The target is a bacterial MoaD/ThiS family protein.

Target sequence: MISDHSPLGFLQTLRGKIAMKIEIEFIGFPVIYDLFPEGRHPYSFPGNSIPQLVEDLIVRYGQRLEEALRETGTKRMDPTILVRINGKFISKEEIAGWELGEGDQLTFLKLLAGG

Starting antibody Fv, with heavy and light chains each numbered sequentially: VH: QVQLTESGPGLVAPSQSLSITCTVSGFSLTIFIIHWVRQPPGKGLEWLVVIIGDDYKIYNSALKSRLSISKDNSKSQVFLKMNSLQTDDTAMYYCARMGYGDYWGQGTTLTVSS VL: DIELTQSPATLSVTPGDSVSLSCRASQSVSLYLHWYQQKSHESPRLLIKYASYLASGIPSRFSGSGSGTDFTLSINSVETEDFGMYFCQQGYDFPYTFGGGTKLEIK

Computed backbone of the complex, before any changes:
Amino acid sequence: MISDHSPLGFLQTLRGKIAMKIEIEFIGFPVIYDLFPEGRHPYSFPGNSIPQLVEDLIVRYGQRLEEALRETGTKRMDPTILVRINGKFISKEEIAGWELGEGDQLTFLKLLAGG
Amino acid sequence: QVQLTESGPGLVAPSQSLSITCTVSGFSLTIFIIHWVRQPPGKGLEWLVVIIGDDYKIYNSALKSRLSISKDNSKSQVFLKMNSLQTDDTAMYYCARMGYGDYWGQGTTLTVSS
Amino acid sequence: DIELTQSPATLSVTPGDSVSLSCRASQSVSLYLHWYQQKSHESPRLLIKYASYLASGIPSRFSGSGSGTDFTLSINSVETEDFGMYFCQQGYDFPYTFGGGTKLEIK
């Protein structure tokens, strides 16, 4: 749930989840090519972080996305996946704390895809 | 049948340019990625460069100023160019699909000699 | 760059011996360490992926172990076709790098 506030406080969230709208691209992921063909794809998810994006992708598309994006045997993103945001690579250390903005262009790149 | 084949000039004089072509078959360059690796005689392997999609290119930083890479998906070809050749650029040059199956070409020898 | 140091540089053995080859990384590469075999006048051939998984078609006498910075390739009962060069390769961070190699030769 994206942090929000309501004039009514706790009664219930009168505002639904606020979806972050970005564009995503996958390069070097042949096992999910039928889901995400070459190019950028509009994507909406609840949240503003790369880990939240990854979790939403896995929940929505299931095991193929999990195997594509996660380090085998863990809940962490595969550390060999490169992330490029708006034309700039970000470091492995920056991924977990990166705050995405509306309209960001995010590319996942995996150059040594497992067979 | 996955296959990769390198073709290049063989012998080149110092200061000139290298151009090598990797021709692939059995898979699409729109889906899979090709790496370039070289091996000087009697020595180890050195990763050079990769092209990802149409515009993403990642280079070995030590060689970045002299390397360029491009591809033609419709011809199933990847092109490696290296400028300002020196004698220590003498090596076997390989193209490879690393990961999702591991496939290497036979390599093409470049000799840089006056 | 992540430097991979292989030892020994040369290993002389008799067919039937069991051997271990070492690869040490200058910083952690987690499990993203791969092993290649290269025979004379041939292209490299992937043996082990992700430290411990046999590549397709590789005999079970080959095995890999390790994580982080220290990795081992083991060959149980070396056969004559196993003589050649062995390289480790890290796929954790750019530039991808290879070790200097271990030559496995007949005693």

All structures and binding effects described here are computed predictions, not measurements.

## Candidate 1

What does light Y96W, in CDR-L3, do to the starting design?

Result: It makes a poorer predicted binder. Light Y96 lies against target L111 and L112, and with tryptophan the complex cannot be modelled with confidence. Both side chains are aromatic, so the larger indole may simply fit less well beside these leucines. The starting design remains the running best.

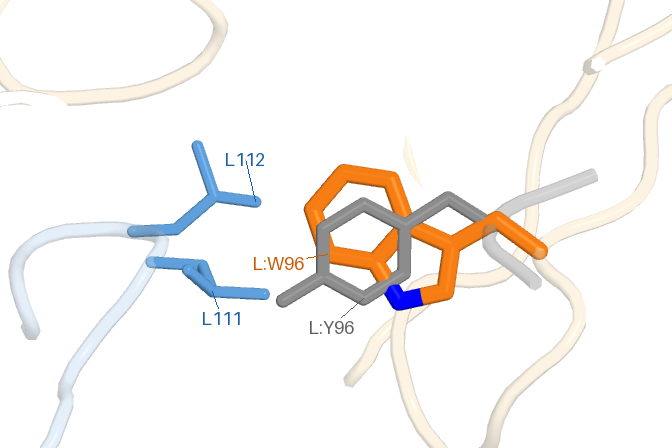
Light Y96W beside target L111 and L112, with the old side chain in gray, the new one in orange and target residues in blue. Throughout, dashed lines are the polar contacts of just the one model drawn; only those that persist from model to model count as bonds in the text.

## Candidate 2

How does heavy Y56R, in CDR-H2, compare with the running best?

Result: Predicted binding is about the same, and the swap is not kept. The tyrosine rests against target R84, whereas the arginine meets target L82 in a different pose. Because the binder has moved, the tie does not show that the two side chains can do the same job.

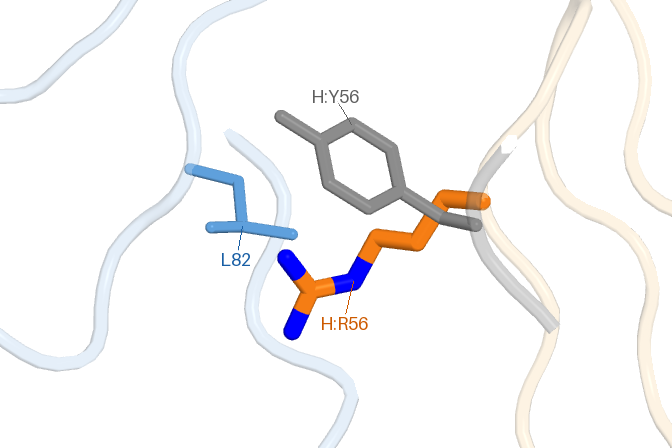
Heavy Y56R with target L82, the old binder superimposed on the new pose.

## Candidate 3

What happens with heavy I31V, in CDR-H1?

Result: The candidate scores far below the running best. Heavy I31 nestles against target P30 and Y33, and the valine variant has no reliable binding pose. Valine keeps the branched, nonpolar character but is one carbon shorter, which suggests that the extra reach of isoleucine matters on this patch.

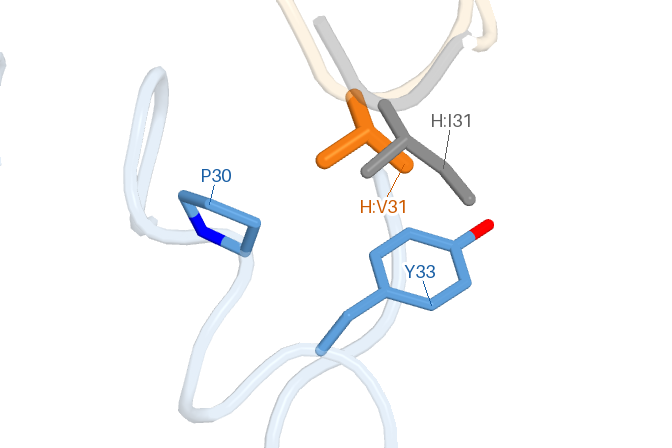
Heavy I31V near target P30 and Y33.

## Candidate 4

How does light Y32N, in CDR-L1, affect predicted binding?

Result: It is expected to reduce affinity sharply. Light Y32 hydrogen-bonds to target E71 while lying against target P79 and T80. With asparagine, the binder's placement becomes uncertain. An amide can also donate hydrogen bonds, but this short side chain probably cannot match the tyrosine's reach or packing surface.

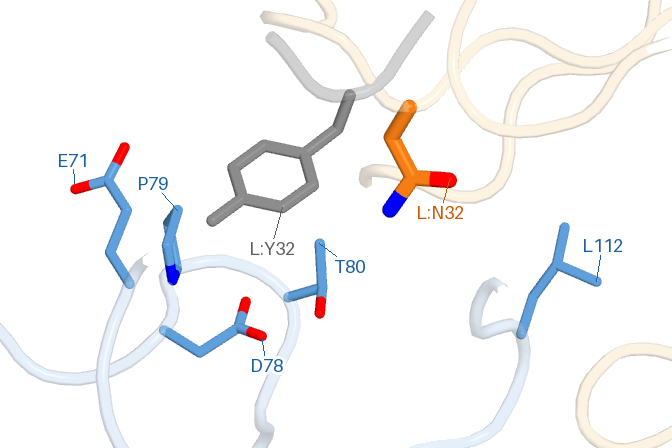
Light Y32N among target E71, D78, P79, T80 and L112.

## Candidate 5

What follows from light F94P, in CDR-L3?

Result: This is a better predicted binder, and it becomes the running best. The phenylalanine touches target L82 and L111, while the proline makes no persistent contact in this model.

Other contacts rearrange. Heavy H35 and M98 now meet target A113, and heavy I58 moves from target F89 to L111. Heavy M98 lets go of target L112, and light Y50 of target G114. Proline restricts the backbone and takes up less room, so it may let the surrounding loops settle more favorably.

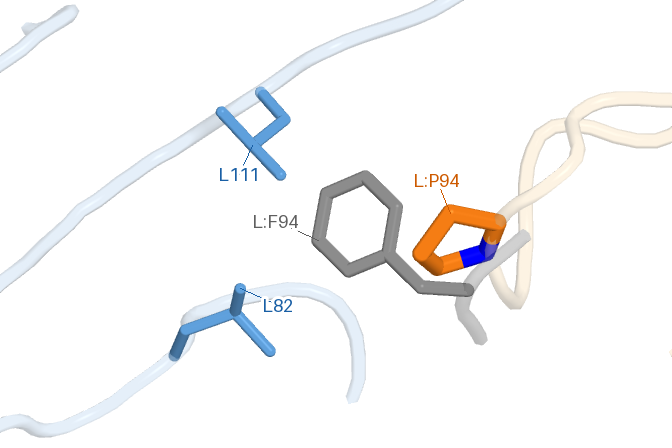
Light F94P with target L82 and L111.

## Candidate 6

With light P94 in place, what is the effect of heavy F32I, in CDR-H1?

Result: Predicted binding is much weaker. Heavy F32 sits against target P30, and the isoleucine variant yields no trustworthy pose. Aromatic faces pack well against proline rings, so being hydrophobic may not be enough at this position.

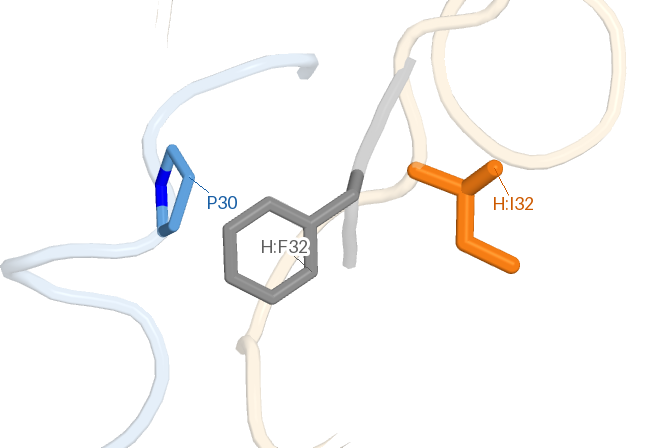
Heavy F32I near target P30, the variant superimposed on the earlier design's pose.

## Candidate 7

Where does light Y32R stand against the running best?

Result: It scores below it. The arginine forms a salt bridge with target D78 and still touches target T80, but gives up the tyrosine's hydrogen bond to target E71 and its packing against target P79. Heavy I58 also loses target L111, heavy M98 loses target G114, and light H34 loses target G115.

The new charge pair apparently does not repay these losses. Together with asparagine, arginine suggests that this site prefers a ring with a hydrogen-bonding tip.

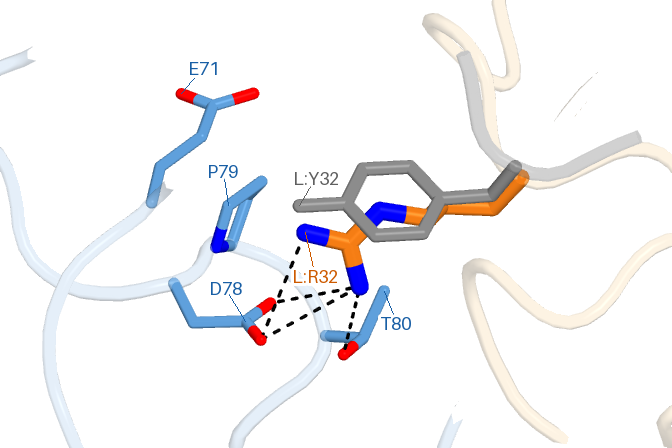
Light Y32R among target E71, D78, P79 and T80.

## Candidate 8

How does light Y92N, in CDR-L3, fare?

Result: The candidate is a far poorer predicted binder. Light Y92 leans on target P79, and with asparagine no dependable arrangement of the complex emerges. A small polar amide is probably a poor substitute for an aromatic face against this proline.

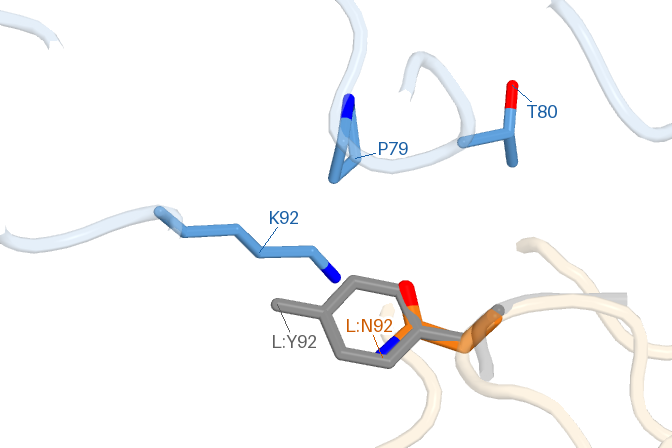
Light Y92N near target P79, T80 and K92.

## Candidate 9

And what of light Y92D?

Result: A large drop in affinity is expected. Aspartate replaces the ring that covers target P79, and the pose is again uncertain. Target K92 is nearby, but any attraction to it seems insufficient. Since the neutral and acidic replacements both score far lower, loss of the ring is a likelier cause than charge.

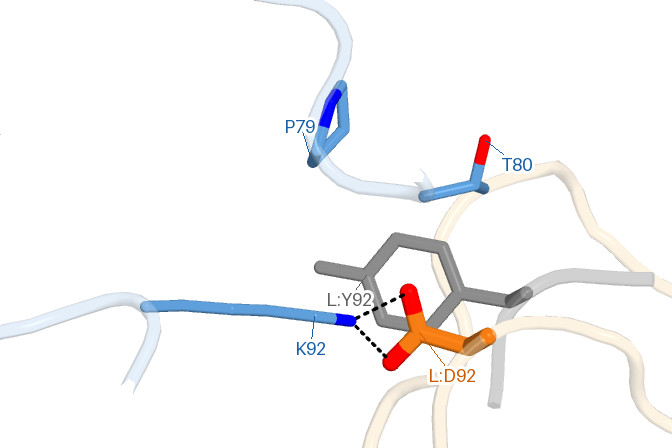
Light Y92D alongside target P79, T80 and K92.

## Candidate 10

What does heavy H35S, in CDR-H1, do to predicted binding?

Result: It becomes far weaker. Heavy H35 hydrogen-bonds to the backbone of target L111 and touches target L111 and A113, whereas serine holds no lasting contact.

The binder shifts, pulling heavy I31 off target P30 and Y33, and heavy F32 off target P30. In the new position, heavy I31 makes a backbone hydrogen bond to target R84, heavy I52 meets target F89, and heavy Y56 meets target L82. The histidine probably helps fix the binder's position, a role for which serine seems too short.

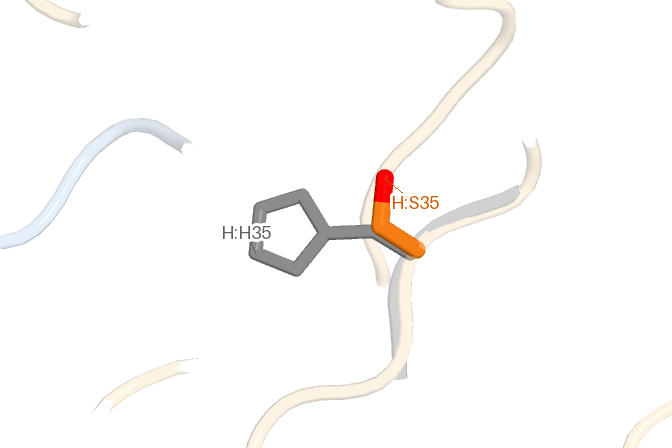
Heavy H35S, with the old binder superimposed on the new pose and no target residue near enough to draw.

## Candidate 11

What comes of light Y50Q, in CDR-L2?

Result: The swap is expected to enhance affinity, so it joins light F94P in the running best. The tyrosine touches target G115, the last residue of the chain, while the glutamine has no consistent partner in this model. Light H34 and L46 also lose touch with target G115.

These losses do not explain the gain. One possibility is that a slimmer, flexible side chain better accommodates the target's glycine tail.

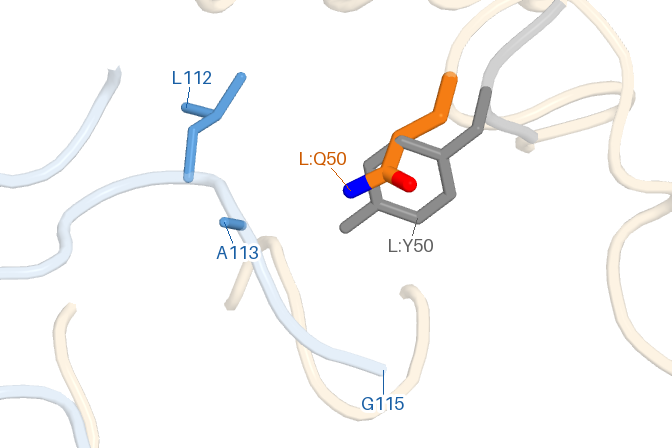
Light Y50Q near target L112, A113 and G115.

## Candidate 12

How does heavy F32E compare with the running best?

Result: It is a poorer predicted binder. Glutamate does not keep the phenylalanine's contact with target P30, and neighboring heavy I31 comes away from that proline too. Light Y32 gains a hydrogen bond to target D78, but light Y92 loses its backbone hydrogen bond to target K92. With both a nonpolar and a charged replacement scoring lower, the aromatic ring appears to be what suits target P30.

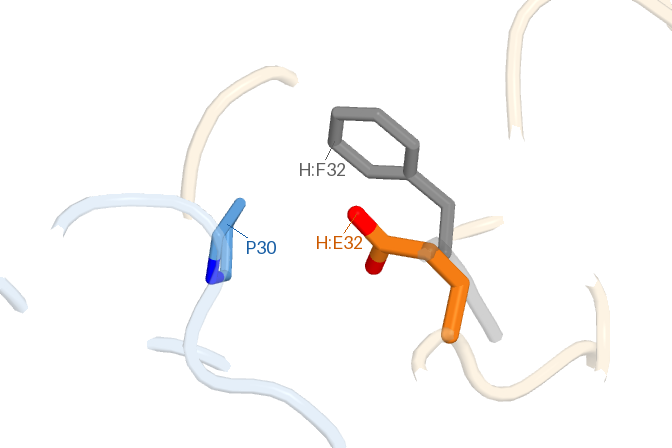
Heavy F32E beside target P30.

## Candidate 13

What is the outcome of heavy Y56K?

Result: This candidate scores far below the running best. In the current model, heavy Y56 hydrogen-bonds to target E25 and T107 and lies across target I27, R84, T107 and L109. Lysine trades all of that for contact with target F89. Heavy I33 also loses target G28, while light Y32 gains a hydrogen bond to target D78.

Positive charge alone is an unlikely explanation, since arginine here made little difference. That swap was made in the starting design, where the tyrosine was less engaged, so the cost may depend on the rest of the interface.

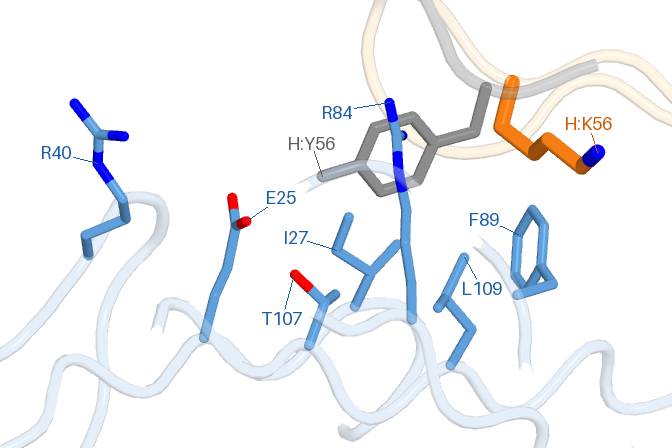
Heavy Y56K among target E25, I27, R40, R84, F89, T107 and L109.

## Candidate 14

What changes with heavy I33W, in CDR-H1?

Result: Predicted affinity is essentially unchanged, and isoleucine stays. Tryptophan keeps the contacts with target G28 and L111, reaches target P30, and hydrogen-bonds to the backbone of target L111. Heavy V50 also meets target L111, and heavy M98 forms a backbone-to-backbone hydrogen bond with target A113, but heavy I52 loses target L109. There seems to be room for a large ring, though the added contacts bring no net benefit.

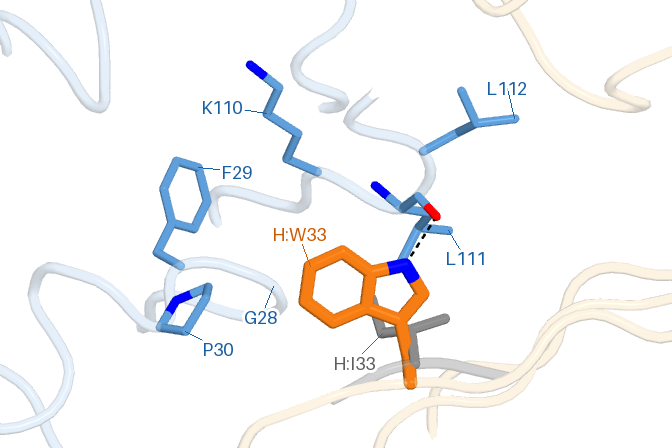
Heavy I33W with target G28, F29, P30, K110, L111 and L112.

## Candidate 15

How does heavy I34L, in CDR-H1, perform?

Result: Predicted binding is stronger, and the swap is carried forward in the running best. Neither isoleucine nor leucine is in regular contact with the target, and elsewhere heavy Y56 loses target L109, so the contacts offer no explanation. This position usually points into the antibody's core, where different branching might adjust the loop that carries heavy I31, F32 and H35.

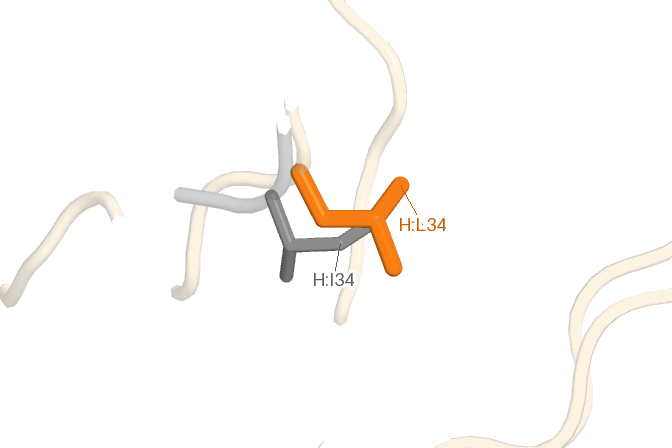
Heavy I34L, with no target residue close enough to be shown.

## Candidate 16

What effect does heavy H35K have?

Result: It is expected to reduce affinity, and histidine is retained. Heavy H35 hydrogen-bonds to the backbone of target L111 and now rests against target L112, while lysine only grazes target G114. Heavy Y56 regains target L109, but light K49, Q50 and D93 lose target G115, G114 and K92, respectively. Neither short serine nor long, flexible lysine preserves the backbone bond, which suggests that the compact, rigid imidazole has the geometry for it.

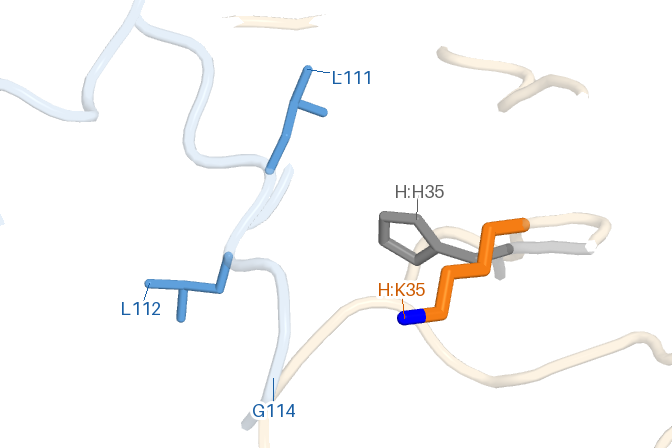
Heavy H35K near target L111, L112 and G114.

## The final design

The best design overall combines heavy I34L with light Y50Q/F94P. It is a far better predicted binder than the starting design, and its interface is modelled with confidence.

Final sequences: VH: QVQLTESGPGLVAPSQSLSITCTVSGFSLTIFILHWVRQPPGKGLEWLVVIIGDDYKIYNSALKSRLSISKDNSKSQVFLKMNSLQTDDTAMYYCARMGYGDYWGQGTTLTVSS VL: DIELTQSPATLSVTPGDSVSLSCRASQSVSLYLHWYQQKSHESPRLLIKQASYLASGIPSRFSGSGSGTDFTLSINSVETEDFGMYFCQQGYDPPYTFGGGTKLEIK

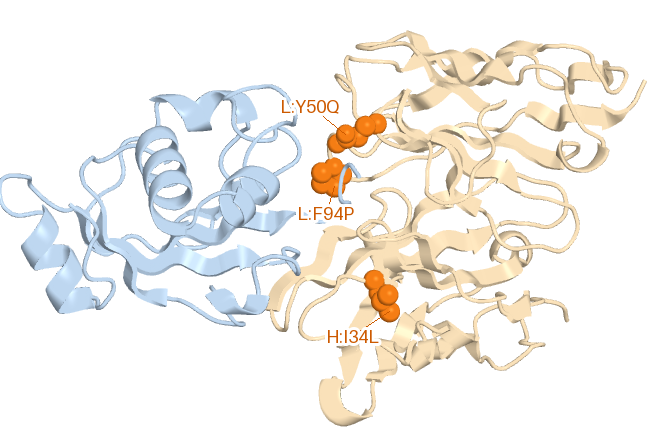
The whole final complex, with the target in pale blue, the binder in pale orange and side chains that differ from the start as orange spheres.

## What the predictions favor

The predictions favor aromatic rings against the target's prolines. Heavy F32 covers target P30, helped by the full length of heavy I31, which also reaches target Y33. Light Y32 and Y92 meet target P79, with light Y32 adding a hydrogen bond to target E71.

Along the target's tail, they favor heavy H35 bonded to the backbone of target L111, and a tyrosine at light 96 against target L111 and L112. Heavy I52, M98 and Y100 add packing, and salt bridges join heavy D55 to target R84 and light D93 to target K92, though none of these positions was varied.

Less bulk is favored at light 94 and 50, where proline and glutamine end up touching target L82 and G114, respectively. Leucine is preferred at heavy 34, probably for an indirect reason. Heavy 33 tolerates isoleucine or tryptophan, while heavy 56, whose partners vary between models, is safest as tyrosine.

The swaps to avoid are those that remove the rings on target P30 and P79, shorten heavy I31, replace heavy H35 or enlarge light Y96. A new salt bridge or a richer set of contacts does not by itself mean stronger predicted binding.